Engineering an antibody Fv against cytochrome b-c1 complex subunit 6

The target is subunit 6 of the cytochrome b-c1 complex, part of the mitochondrial respiratory chain, from Metastrongylidae nematodes. The site is a largely helical surface where hydrophobic side chains lie among charged ones.

Target sequence: MPPKKDSKPKKESAEGGGDQLQQWRERCADKAADLKNILEECNERVRSRKKTGETCAQEMLDYVKKIDECAVKKAFAELR

Starting design: VH: DVKLQESGGGSVKLGGSLKLSCVVSGFLDSGLLESWVRQTPEKRLELVAVIFVGLDMEYYPDNVKGRFTISRDNAENTLYLQMSSLKSEDTALYYCARLDPKDLVIAYWGQGTSVTVSS VL: DIQLTQSPASLAVSLGQRATISCRASQSVIYRGRKLLHWYQHKPGQPPKLLIKYASTLASGVPARFSGSGSGTDFTLNIHPVEEEDTATYYCQHQLQLPFTFGGGTKLEIK

All structures and binding effects here are computed rather than measured, and they may be mistaken. Binder residues are marked HC (heavy chain) or LC (light chain) and numbered sequentially along each chain; unmarked residues belong to the target.

In the starting model, the heavy chain covers a hydrophobic patch formed by Met60, Leu61, Tyr63 and Val64, while the light chain meets the more polar stretch around Gln58, Glu59 and Asp62. Each candidate is built on, and compared with, the working design, meaning the best so far.

The first candidate carries HC Ser30Val in CDR-H1 and shows essentially no change in predicted affinity, so it is set aside. Serine only grazes Leu21, Arg25, Asp68 and Val72. Valine rests against Lys8 and Leu21, but the binder shifts position, and the new packing brings no net benefit.

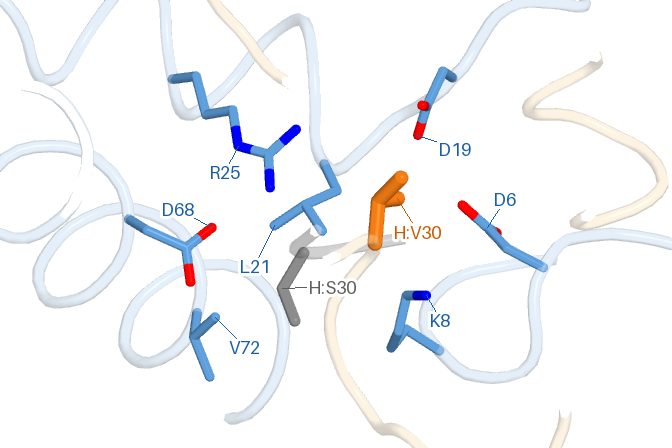
HC Ser30Val near Lys8, Leu21 and Arg25, with the old side chain gray, the new one orange and target residues blue. Dashes in these pictures mark polar contacts in a single prediction; only those that persist from model to model count as bonds in the text.

According to the prediction, the HC Leu32Asp variant binds far worse than the working design. This CDR-H1 leucine lies against Val64, Lys65 and Asp68, whereas the variant cannot be placed reliably on the target. Aspartate probably sacrifices hydrophobic contact while bringing a negative charge toward Asp68. The leucine stays.

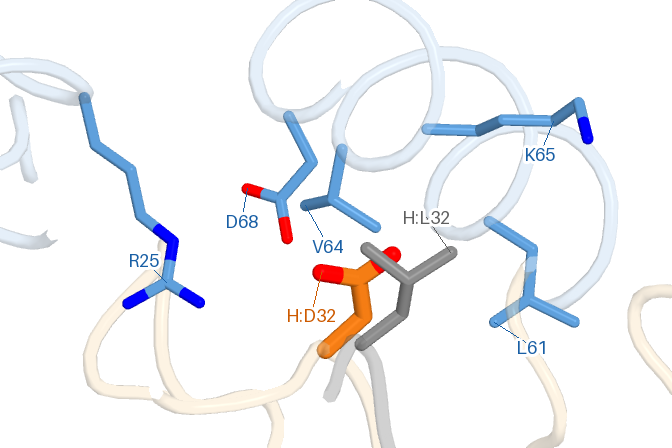
HC Leu32Asp laid onto the earlier design's pose, beside Val64, Lys65 and Asp68.

With HC Asp29Glu in CDR-H1 and HC Leu104Phe in CDR-H3, predicted binding weakens, and both are dropped. Beforehand, the aspartate scarcely reaches Leu21 and the leucine leans on Lys65. The candidate has no dependable bound arrangement, so contacts cannot show which replacement is responsible.

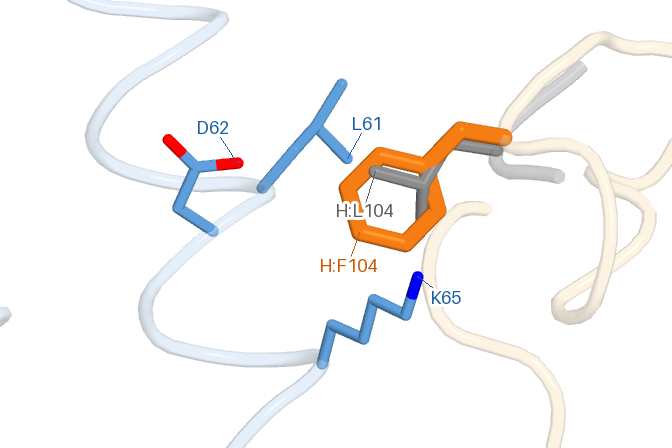
HC Leu104Phe with Leu61, Asp62 and Lys65.

After HC Asp29Phe and HC Leu32Ile, modelled binding moves upward, and this candidate becomes the working design. Where aspartate only brushes Leu21, phenylalanine settles against Leu21, Val72, Ala75 and Phe76. Isoleucine keeps the leucine's contacts with Val64 and Lys65 but not Asp68. Matching an aromatic ring to a second hydrophobic patch is a plausible explanation, although neither replacement is tested alone.

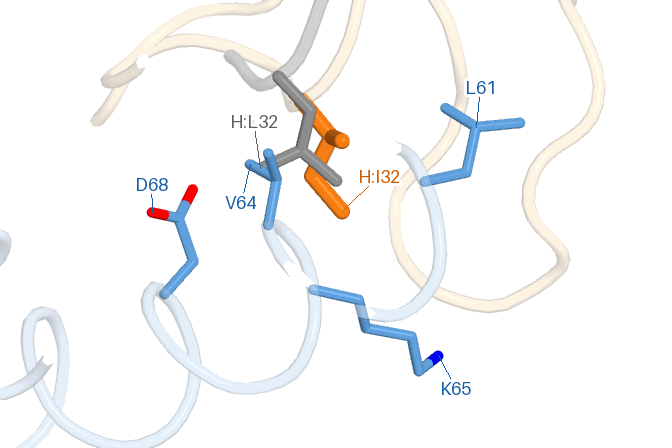
HC Leu32Ile with Leu61, Val64, Lys65 and Asp68.

Pairing HC Pro101Thr with HC Leu104Ile in CDR-H3 is predicted to be a neutral change, and neither is kept. Threonine loses the proline's backbone hydrogen bond to Lys65, while isoleucine reaches Leu61 as well as Lys65. The binder shifts, with HC Leu55 gaining Met60 and HC Leu99 losing Leu61. These gains and losses may cancel.

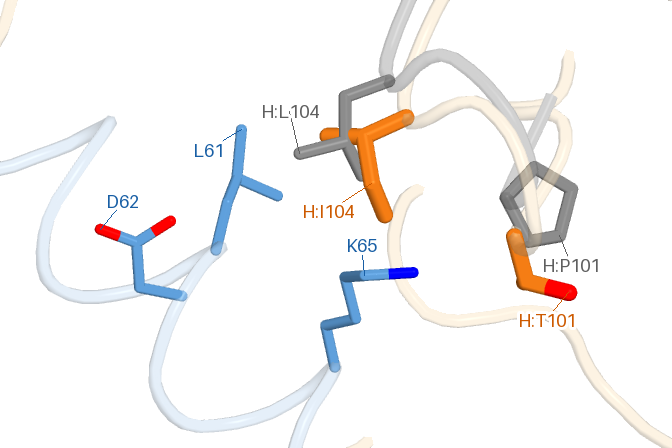
HC Pro101Thr and HC Leu104Ile near Leu61, Asp62 and Lys65.

In comparison to the working design, the binder carrying HC Ile32Asp and HC Leu33Met shows a loss of predicted affinity and is discarded. Aspartate gives up the packing against Val64 and Lys65 and sits close to Asp68, while methionine preserves the leucine's contact with Leu61. Elsewhere, HC Phe29 trades Phe76 for Asp68, and HC Leu104 takes over from HC Leu99 at Leu61. Charge repulsion would fit both aspartate candidates at HC position 32, though the methionine may also contribute.

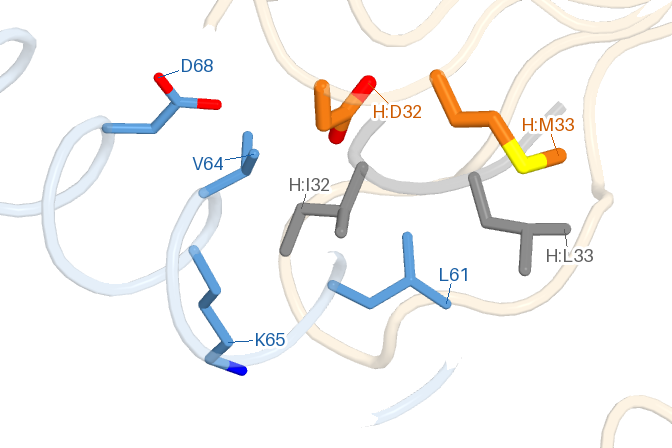
HC Ile32Asp and HC Leu33Met with Leu61, Val64, Lys65 and Asp68.

The LC Tyr31Phe variant, altered in CDR-L1, is predicted to bind much as the working design does. Removing the hydroxyl removes the hydrogen bond to Glu59, along with packing on that residue, but the ring still meets Gln58, and HC Ile32 gains contact with Asp68. The hydrogen bond appears dispensable, perhaps because water can take its place. Tyrosine is retained.

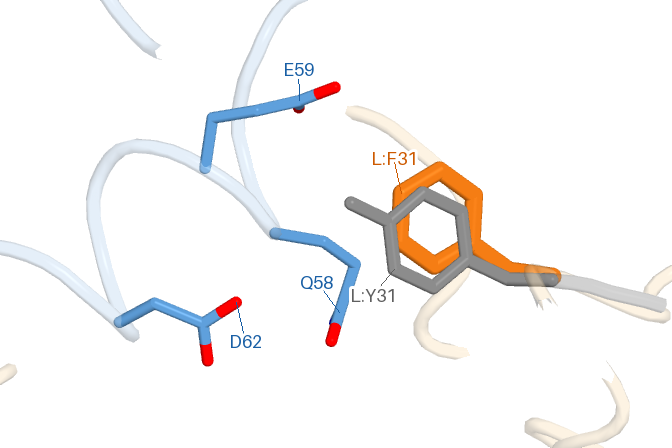
LC Tyr31Phe with Gln58, Glu59 and Asp62.

With LC Leu98Lys in CDR-L3, computed binding weakens sharply, and the replacement is rejected. Leucine nestles against Thr55 and Ala57 and makes a backbone hydrogen bond to Thr55. The lysine variant finds no convincing placement. A long, charged side chain probably suits this close contact poorly, since burying a charge means stripping away its water.

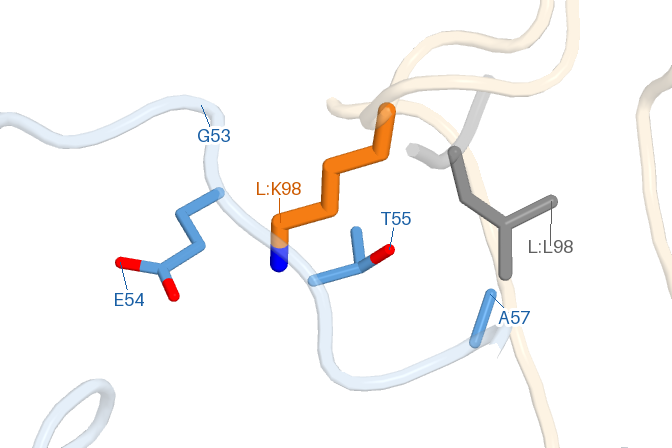
LC Leu98Lys with Gly53, Glu54, Thr55 and Ala57.

Per the model, binding after HC Pro101Leu and LC Leu36Val moves neither up nor down appreciably, so the working design stands. The new HC leucine loses the backbone hydrogen bond to Lys65 and hardly touches it, while the CDR-L1 valine maintains contact with Gln58. Added heavy-chain packing against Met60, Leu61 and Asp68 may compensate.

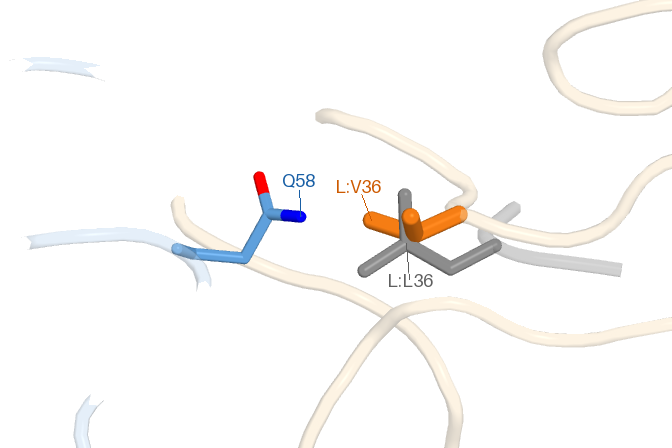
LC Leu36Val beside Gln58.

For HC Ile32Tyr, the prediction is a setback, and isoleucine stays. Tyrosine retains Val64 and Lys65 and adds Asp68, while HC Leu55 gains Met60, so the contacts alone do not explain the loss. Taken with the aspartate results, it suggests that this position prefers a medium-sized aliphatic side chain to an acid or a bulky ring.

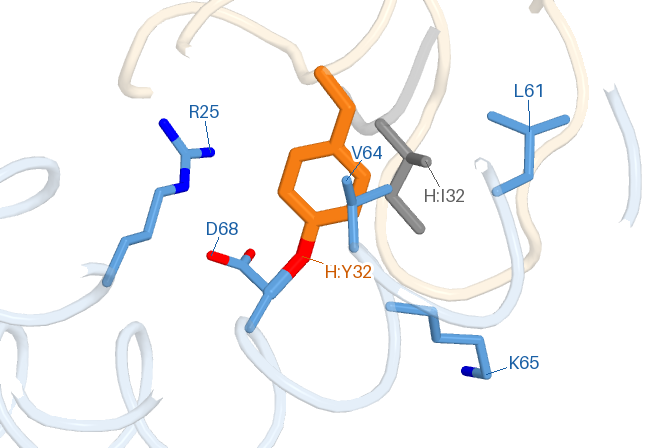
HC Ile32Tyr with Arg25, Val64, Lys65 and Asp68.

The binder carrying HC Val53Pro and HC Leu55Ile in CDR-H2 shows a gain in predicted affinity, and both replacements are carried forward. Valine only skims Arg25 and Val64, whereas the proline's backbone accepts a hydrogen bond from Gln22. Isoleucine holds Tyr63 and Val64 and adds Met60, and the HC Ser30 backbone now bonds to Arg25. Proline and the β-branched isoleucine both restrict backbone motion and may steady a useful loop shape, but their contributions cannot be separated.

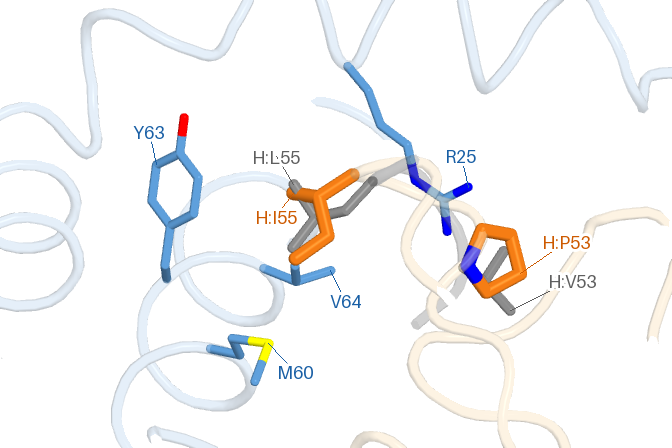
HC Val53Pro and HC Leu55Ile with Arg25, Met60, Tyr63 and Val64.

According to the prediction, the HC Met57Tyr variant binds better than the working design, which it now replaces. Both the old and new CDR-H2 side chains lie against Met60, so no new partner accounts for the gain. A flat, relatively rigid ring may offer the target's methionine a better surface, as sulfur and aromatic groups often associate favorably.

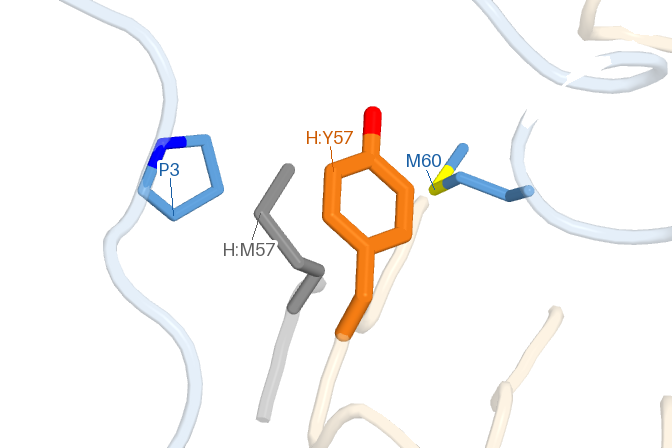
HC Met57Tyr with Pro3 and Met60.

With LC Leu36Val alone, predicted binding holds steady, and the replacement is not adopted. Valine contacts Gln58 as leucine does, which suggests that leucine's extra carbon adds little here.

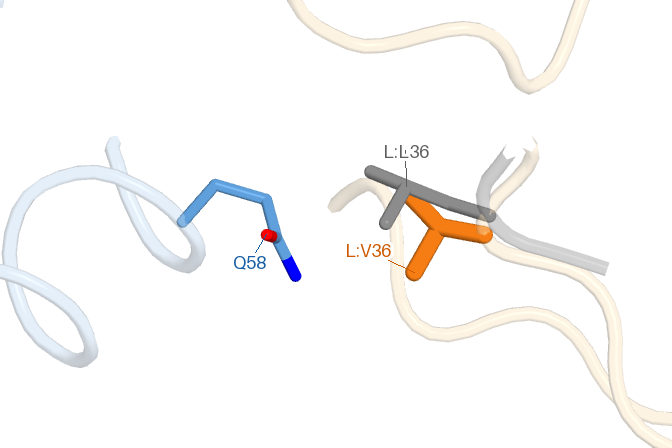
LC Leu36Val and the target's Gln58.

After HC Pro53Ile and HC Ile55Val, modelled binding moves downward, and the pair is abandoned. Isoleucine loses the backbone hydrogen bond to Gln22 and, like the original valine, makes only glancing contact with Arg25 and Val64. HC Val55 still reaches Met60, Tyr63 and Val64, and HC Ile32 picks up Asp68. The lost bond, the smaller side chain on the hydrophobic patch, or both could be responsible.

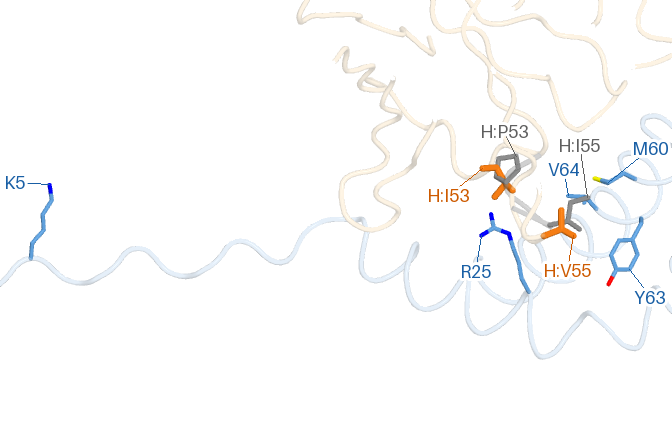
HC Pro53Ile and HC Ile55Val with Arg25, Met60, Tyr63 and Val64.

Applied to the present working design, HC Pro101Leu with LC Leu36Val is again predicted to be neutral and is not kept. This time the HC leucine preserves the backbone bond to Lys65 and packs against Lys65 and Asp68, while valine stays on Gln58. HC Ile32 gains Asp68, but HC Leu28 loses Phe76, possibly offsetting the additions.

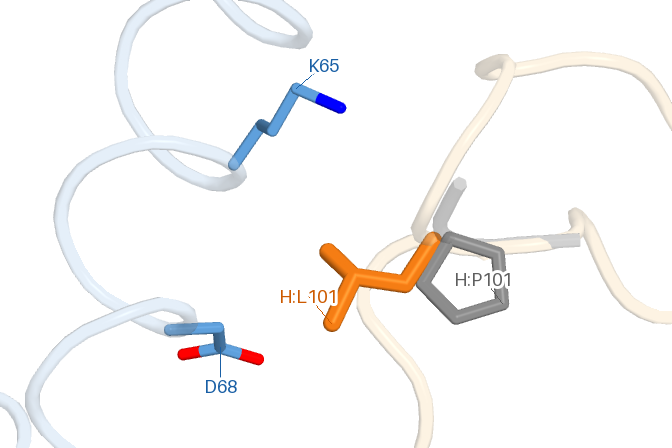
HC Pro101Leu with Lys65 and Asp68.

The candidate carrying HC Leu104Lys and LC Leu36Val shows no real change in predicted affinity, leaving the working design as it is. Lysine keeps the packing against Leu61 and Lys65 and adds a salt bridge to Asp62, while valine again meets Gln58. The bridge may only repay the cost of partly dehydrating its charges.

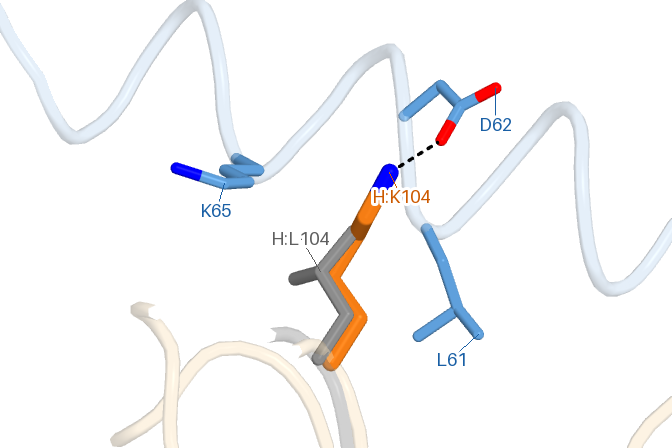
HC Leu104Lys with Leu61, Asp62 and Lys65.

The best design overall combines HC Asp29Phe, HC Leu32Ile, HC Val53Pro, HC Leu55Ile and HC Met57Tyr with an unchanged light chain. It is predicted to bind far better than the starting design, with moderate confidence in the modelled interface.

Final design: VH: DVKLQESGGGSVKLGGSLKLSCVVSGFLFSGILESWVRQTPEKRLELVAVIFPGIDYEYYPDNVKGRFTISRDNAENTLYLQMSSLKSEDTALYYCARLDPKDLVIAYWGQGTSVTVSS VL: DIQLTQSPASLAVSLGQRATISCRASQSVIYRGRKLLHWYQHKPGQPPKLLIKYASTLASGVPARFSGSGSGTDFTLNIHPVEEEDTATYYCQHQLQLPFTFGGGTKLEIK

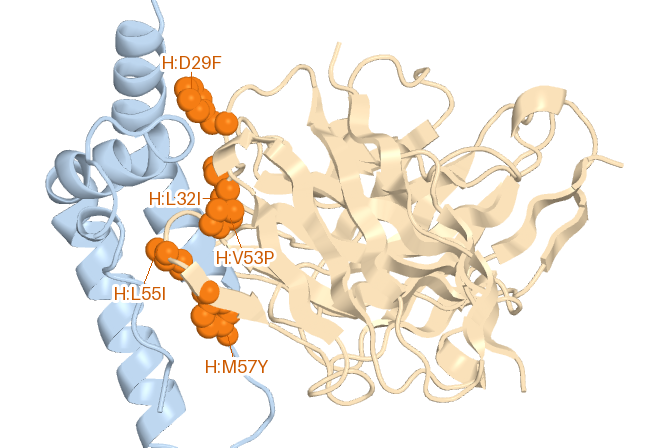
The final complex, with the target pale blue, the binder pale orange and side chains that differ from the start as orange spheres.

Against this target, the predictions favor covering two hydrophobic patches. HC Leu28 and HC Phe29 supply aliphatic and aromatic surface for Leu21, Ala75, Phe76 and Leu79. The helix from Met60 to Lys65 takes aliphatic side chains at HC positions 32, 33 and 55 and aromatic ones at 52 and 57. Hydrogen bonds border this packing, from HC Pro53 to Gln22, CDR-H1 to Arg25 and the CDR-H3 backbone to Lys65. In the light chain, the favored design keeps LC Leu98 against Thr55 and Ala57, a ring at LC position 31 against Gln58, and LC Arg34 paired with Asp62.

The predictions argue against aspartate or tyrosine at HC position 32, lysine at LC position 98, and exchanging the CDR-H2 proline and isoleucine together for isoleucine and valine. They also disfavor HC Glu29 combined with HC Phe104. Polar contacts to Glu59 from LC position 31 or to Asp62 from HC position 104 appear to matter less than well-fitted nonpolar side chains on the helices.